The site on UPF0146 protein MTH_1000 from Methanothermobacter thermautotrophicus posed a problem of mixed chemistry. Formed mostly by loops, it presented nonpolar side chains among exposed backbone groups and charges of both signs, and a 76-residue minibinder had to meet this surface with its helices. All structures and binding effects described here were computed rather than measured, and may be mistaken.

Target sequence: MWNDLAVYIIRCSGPGTRVVEVGAGRFLYVSDYIRKHSKVDLVLTDIKPSHGGIVRDDITSPRMEIYRGAALIYSIRPPAEIHSSLMRVADAVGARLIIKPLTGEDIVTERKMKLVNYGRTYFYEYIAEVRSR

Starting binder: MSPVDEAEALAEISRHRERLEKLVRKLREKLEEYRRALRNEGELSEEEAEYYREGLEEVEEDIEILRYRLRRAAAQ

Co-folded model of the target and the binder:
Amino acid sequence: MWNDLAVYIIRCSGPGTRVVEVGAGRFLYVSDYIRKHSKVDLVLTDIKPSHGGIVRDDITSPRMEIYRGAALIYSIRPPAEIHSSLMRVADAVGARLIIKPLTGEDIVTERKMKLVNYGRTYFYEYIAEVRSR
Amino acid sequence: MSPVDEAEALAEISRHRERLEKLVRKLREKLEEYRRALRNEGELSEEEAEYYREGLEEVEEDIEILRYRLRRAAAQ
């Protein structure tokens, strides 16, 4: 089931496009799979990085240069307290947002996220609307 | 801290508690569902059995994540 999430992220992203994982923690299976099976520009972030391959960032007070130009932002089992920050950053940069919640957890965001079933997993997806101005 | 700031903080704490209680109920429901289905594993197709085994593993991981978060909050 973690492969299904990774495959979906790869399919939604073109080669050389930026993809950002927020809150990488110590769970690296999905990011490792993405790096092995695609050519996306994958950046991992966490407020408390577990190792040097992870960029320190707090999505509630983000360094926007990390996210600028990202095609997709995803987060695996993020605390509910950061759901709205994830969406706000995705909106600001025009990125697709994916949240894989804890089992049965509600998404707490200003705008509705779509439930997606893919393979043996589910997650919530939001496609940021970019206004022409 | 102003009275408005205190009221906002208390409201935020209340919403957090409600979300956690709901999440715990959902995790209990899923845990019971998956364990019940697997007690009768011989009646399941291989595909169904894999679904419930993977679901049970995910719920158990989710519980461990919540326990970890709780322990870190208590240690402060």
């Amino acid at each position: 089931m973690w492969n299904d999430l990774a495959v979906y992220i790869i399919r939604c992203s073109g080669p050389g496009t930026r993809v950002v994982e927020v809150g990488a923690g110590r769970f690296l299976y999905v990011s490792d799979y993405i790096r092995k099976h695609s050519k996306v520009d994958l950046v991992l972030t966490d407020i408390k990085p577990s190792h040097g391959g992870i960029v320190r960032d707090d999505i509630t007070s983000p360094r926007m240069e990390i996210y600028r130009g990202a095609a997709l932002i995803y987060s695996i089992r993020p605390p509910a307290e950061i759901h709205s920050s994830l969406m706000r950053v995705a909106d600001a940069v025009g990125a697709r947002l994916i949240i894989k919640p804890l089992t049965g957890e509600d998404i707490v965001t200003e705008r509705k996220m779509k439930l997606v079933n893919y393979g043996r997993t589910y997650f919530y997806e939001y496609i940021a609307e970019v206004r022409s101005r | 801290m102003s009275p408005v700031d205190e009221a906002e903080a208390l409201a935020e704490i209340s919403r957090h508690r409600e979300r956690l209680e709901k999440l715990v109920r959902k995790l209990r429901e899923k845990l019971e569902e998956y364990r019940r289905a697997l007690r009768n594993e011989g009646e399941l197709s291989e595909e169904e059995a894999e679904y419930y085994r993977e679901g049970l593993e995910e719920v158990e991981e989710d519980i461990e994540i919540l326990r970890y978060r709780l322990r870190r909050a208590a240690a402060q």

In the starting model, binder helix 2 lay along the target loop from Leu102 to Asp106. Helix 3 touched the same loop and set acidic side chains against target Arg77, Lys100 and Arg120. In each round, a script made substitutions in the best design so far, termed the template.

In round 1, Leu23Asp was predicted to hinder binding severely. Leu23, on binder helix 2, had rested against target Leu102 and Glu105. Aspartate gave up that packing and placed a negative charge beside the glutamate, so lost nonpolar contact and repulsion probably both contributed.

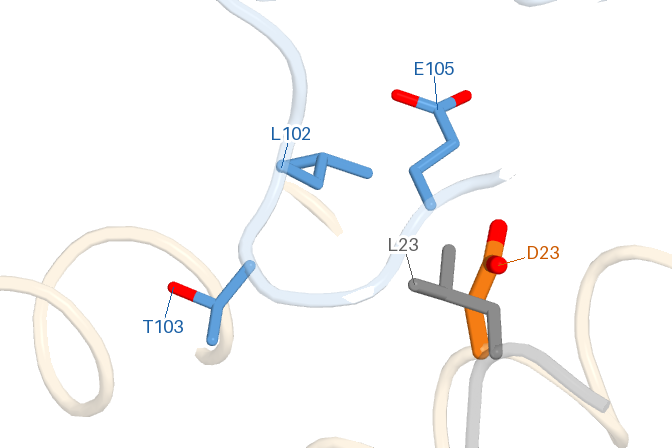
Leu23Asp is shown with the old side chain in gray, the new one in orange, and target Leu102, Thr103 and Glu105 in blue. The close-ups each come from a single predicted structure, whose polar contacts are dashed; the text counts only contacts that most of the models share.

Round 2 assessed Leu23Tyr, and the computed verdict was a large loss. Whereas leucine had fitted against target Leu102 and Glu105, tyrosine could not be placed reliably. Its ring may have been too bulky for the space, suggesting that shape mattered here as well as charge.

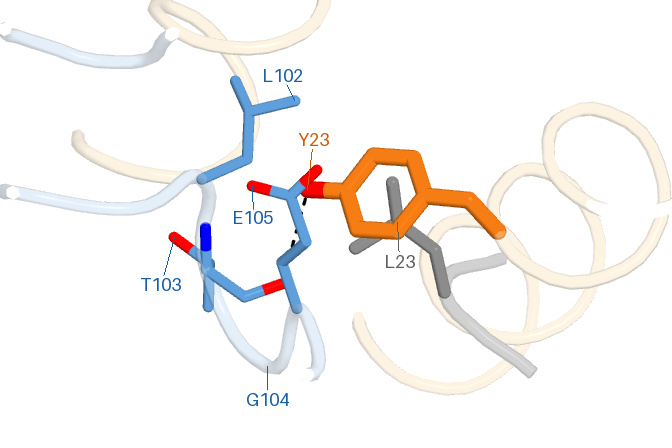
Leu23Tyr is shown with target Leu102, Thr103, Gly104 and Glu105.

In round 3, Lys26Gln + Val59Ser was modelled as a strongly affinity-reducing change. On binder helix 2, glutamine only grazed target Gly104, where lysine had packed. On helix 3, serine lost the contact that valine had made with target Thr103. The salt bridge from binder Lys22 to target Asp106 also disappeared. Looser packing around the loop was a plausible cause, although the two substitutions were not separated.

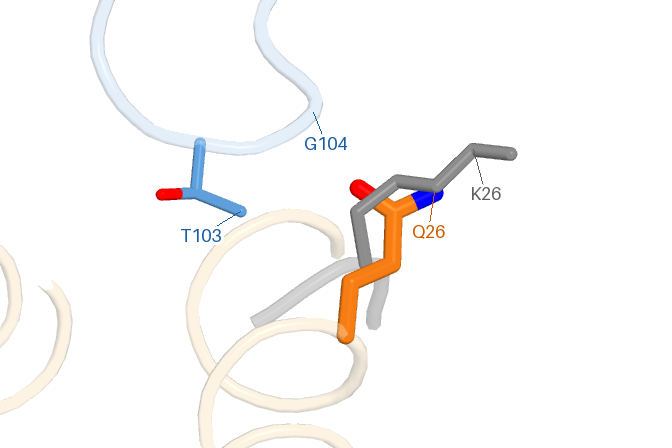
Lys26Gln is shown with target Thr103 and Gly104.

In round 4, the expectation was that Leu20Val + Glu21Arg strengthened binding slightly. Neither helix 2 position touched the target consistently before or after, and binder Leu66 ceased to pack against target Leu102. The contacts therefore did not explain the small gain. This variant became the template.

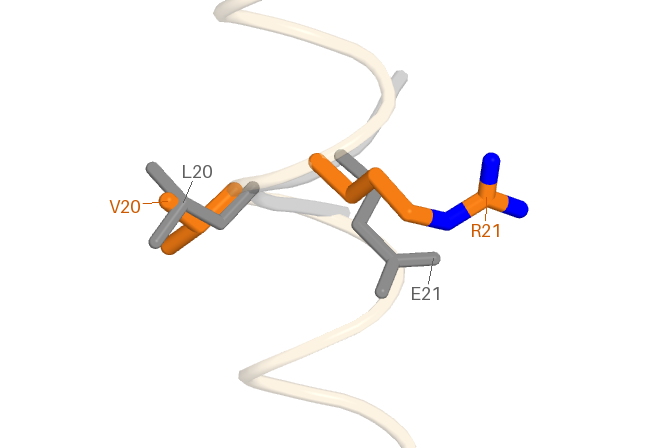
Leu20Val + Glu21Arg is shown, with no target residue near enough to draw.

According to the prediction for round 5, the Ala9Arg variant bound better than the template. Position 9, on binder helix 1, made no lasting target contact as either residue, but binder Arg19 gained packing against target Ala80. Any benefit was presumably indirect, perhaps through a shift in how the binder sat. Ala9Arg was carried forward.

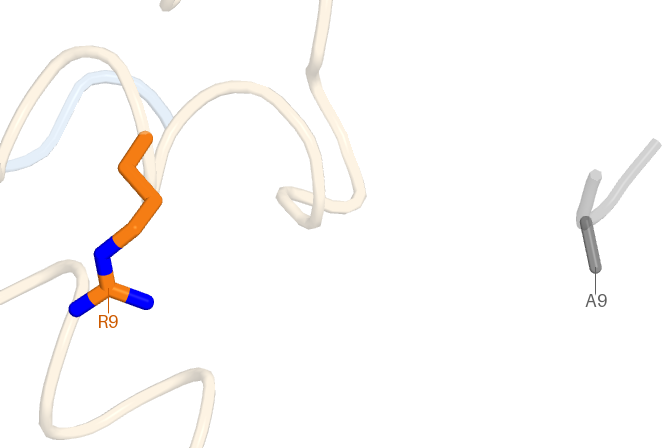
Ala9Arg is shown with the old binder superimposed on the new pose and no target residue within drawing range.

In round 6, the Leu23Arg variant was expected to lose much affinity. Arginine kept leucine's contact with target Glu105 and hydrogen-bonded to the backbone of Thr103 and Gly104, but no longer packed against Leu102. Salt bridges from binder Arg19 to target Glu81 and from binder Lys22 to target Asp106 were also lost. Together with the aspartate and tyrosine results, this suggested that the position favored a compact aliphatic side chain, whose fit new hydrogen bonds could not replace.

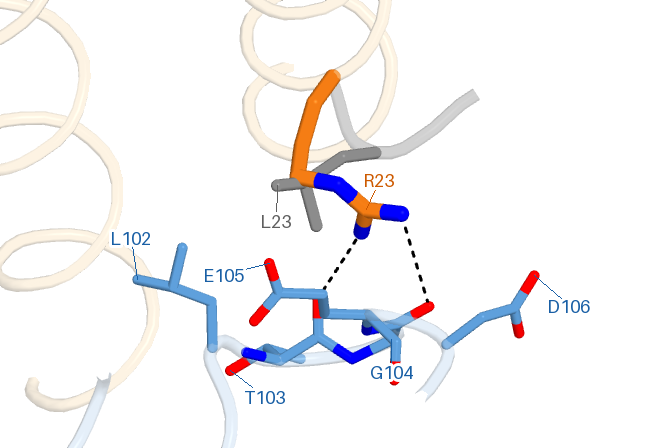
Leu23Arg is shown with the target loop from Leu102 to Asp106.

In round 7, Val4Ile was predicted to help binding slightly. Neither side chain engaged the target from this position on binder helix 1. Isoleucine generally suits a helix somewhat better than valine, but the contacts offered no explanation. The substitution joined the template.

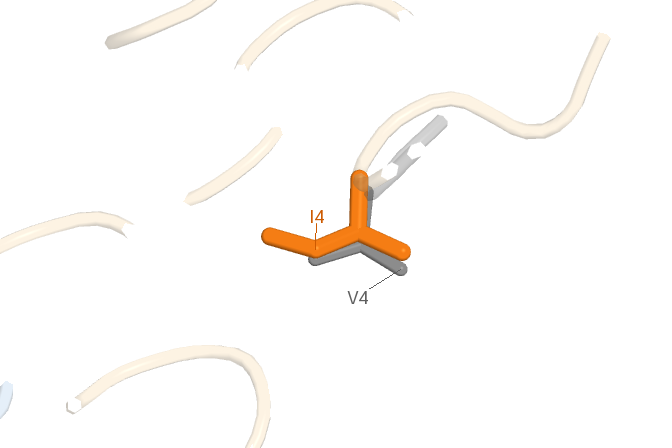
Val4Ile is shown, with the target too distant to be drawn.

Round 8 assessed Leu27Gln, and the computed verdict was a loss. In the template, Leu27 on binder helix 2 lay against target Thr103. Glutamine instead hydrogen-bonded to that residue's backbone, while binder Leu23 lost contact with target Leu102. An amide must shed water to enter an interface, and the new bond may not have repaid that cost.

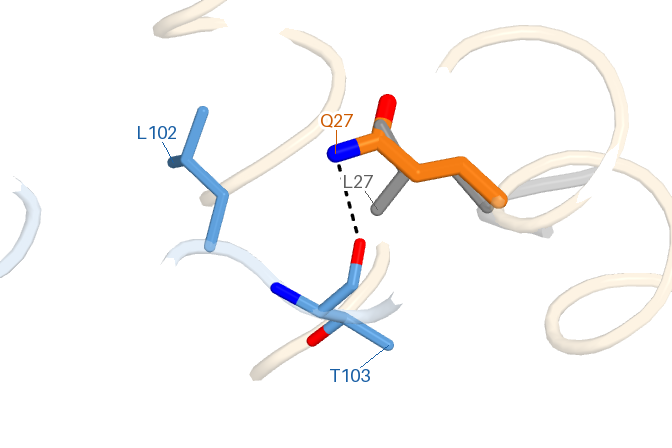
Leu27Gln is shown with target Leu102 and Thr103.

In round 9, Lys22Arg + Glu54Tyr was modelled as a roughly affinity-neutral change. Arginine preserved the salt bridge from binder helix 2 to target Asp106. On helix 3, tyrosine traded a salt bridge with target Arg120 for packing against target Met1, while binder Glu47 took up pairing with Arg120. These exchanges may have balanced out, and neither substitution was retained.

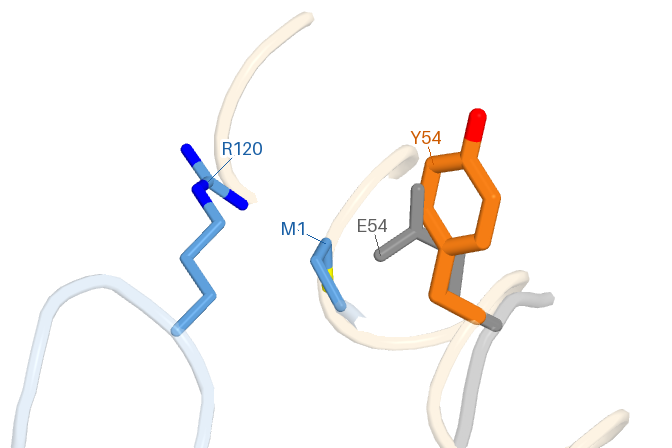
Glu54Tyr is shown with target Met1 and Arg120.

In round 10, the expectation was that Asp62Asn weakened binding greatly. Asp62, on binder helix 3, had formed a salt bridge with target Arg77, packed against Leu102 and hydrogen-bonded to both the backbone and side chain of Thr103. Asparagine kept the packing and the backbone bond but lost the other interactions. Because the two residues are nearly the same size, the result pointed to a need for the carboxylate itself.

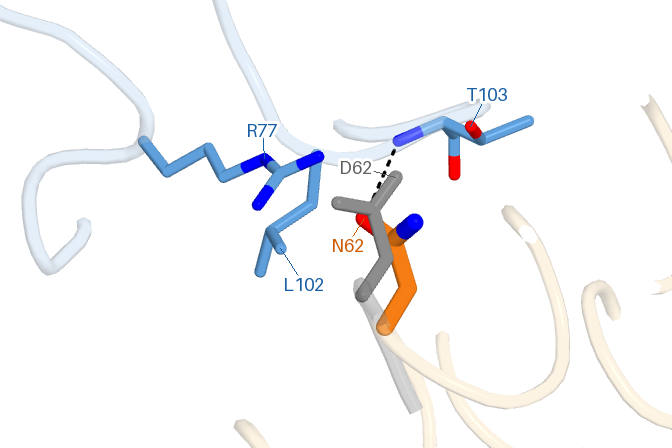
Asp62Asn is shown with target Arg77, Leu102 and Thr103.

According to the prediction for round 11, the Glu47Trp + Ile65Asp variant bound far worse than the template. Both positions lay on binder helix 3. Glu47 had only brushed target Arg120, and tryptophan found no stable contact. Ile65 had packed against target Arg77 and Leu102, whereas aspartate touched only Arg77, without forming a salt bridge. Removing nonpolar cover from Leu102 may have been costly, although neither substitution was tested alone.

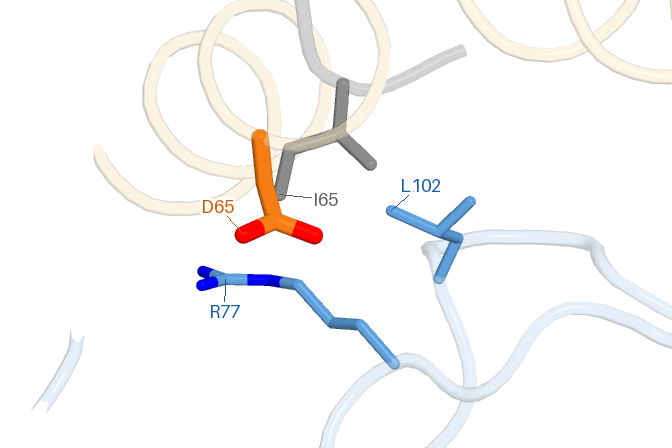
Ile65Asp is shown with target Arg77 and Leu102.

In round 12, the Lys26Leu variant was expected to lose affinity. Like lysine, leucine packed from binder helix 2 against target Gly104, but binder His16 and Arg19 lost their polar links to target Glu81. The local contact did not explain the result. A positive charge may have suited the nearby acidic target residues, an idea also compatible with the earlier variant containing Lys26Gln.

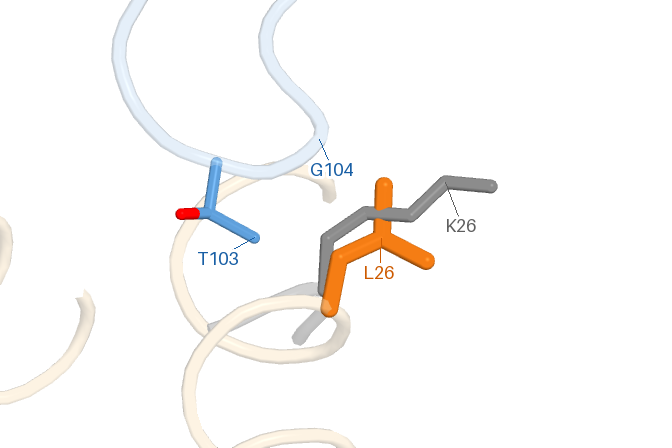
Lys26Leu is shown with target Thr103 and Gly104.

In round 13, Ala11Val was predicted to hinder binding. Neither residue at this helix 1 position held a target contact, yet binder Leu23 and Lys30 lost their packing against target Leu102 and Thr103, respectively. Valine's branched side chain is less comfortable in a helix than alanine's and may have disturbed the structure supporting the interface.

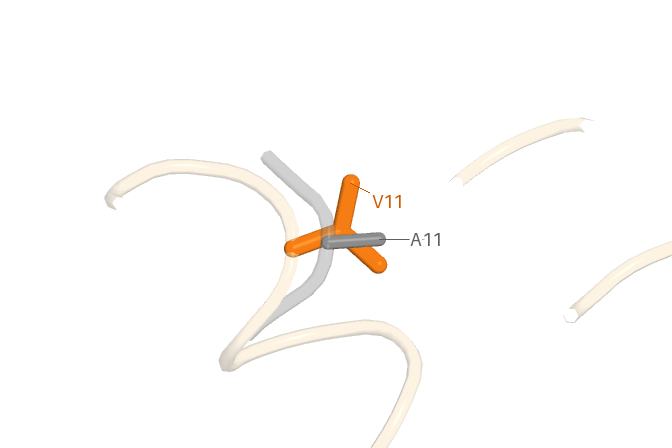
Ala11Val is shown, with no target residue close enough to appear.

Round 14 assessed Gly55Leu, and the computed verdict was a loss. Glycine on binder helix 3 had made no persistent target contact, whereas leucine reached target Met1. Other packing appeared too, but binder His16 and Arg19 lost their bonds to target Glu81. The added bulk may have shifted the binder at the expense of the opposite end of the interface.

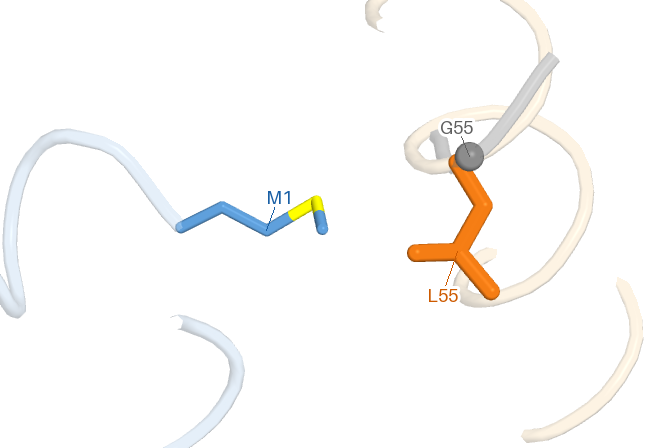
Gly55Leu is shown with target Met1.

In round 15, Glu61Trp was modelled as an affinity-reducing change. Glu61, on binder helix 3, had formed a salt bridge with target Arg77, which tryptophan scarcely reached. An indole can stack against arginine, but such marginal contact apparently did not make up for the charge pair.

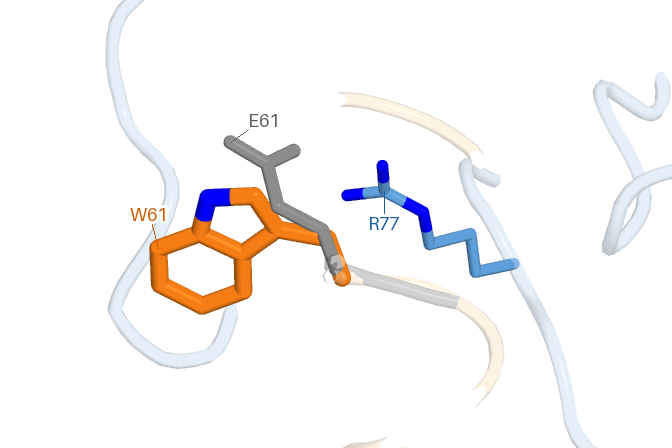
Glu61Trp is shown with target Arg77.

The best design overall was the template established in round 7, carrying Val4Ile + Ala9Arg + Leu20Val + Glu21Arg. It was predicted to bind far better than the starting design.

Final binder: MSPIDEAERLAEISRHRERVRKLVRKLREKLEEYRRALRNEGELSEEEAEYYREGLEEVEEDIEILRYRLRRAAAQ

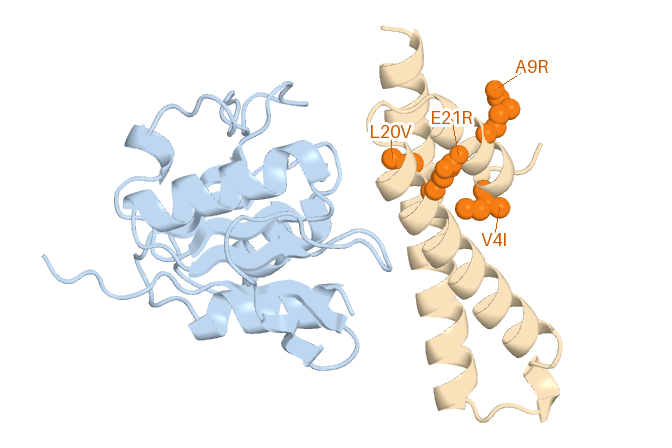
The final complex is shown with the target in pale blue, the binder in pale orange and the side chains that differ from the start as orange spheres.

Taken together, the predictions favored aliphatic packing around target Leu102 and Thr103, beside acidic partners for target Arg77. The clearest preferences on the binder were leucine at 23 and aspartate at 62, followed by leucine at 27, glutamate at 61 and lysine at 26. Nonpolar Val59 and Ile65 also appeared useful, although each was changed only as part of a pair. Around this center, binder His16 and Arg19 met target Glu81, a basic residue at binder position 22 met target Asp106, and binder Glu58 and Glu54 met target Lys100 and Arg120, respectively. None of these outer positions was tested alone, and Glu54 seemed replaceable.

The predictions disfavored charged or aromatic residues at binder position 23, polar replacements for the other aliphatic contacts, removal of either carboxylate facing target Arg77, and added bulk at binder positions 11 and 55. A new hydrogen bond or packing contact was not in itself a sign of improvement. Every predicted gain came from positions without a consistent target contact, so the models favored preserving the contact side chains while varying the scaffold behind them.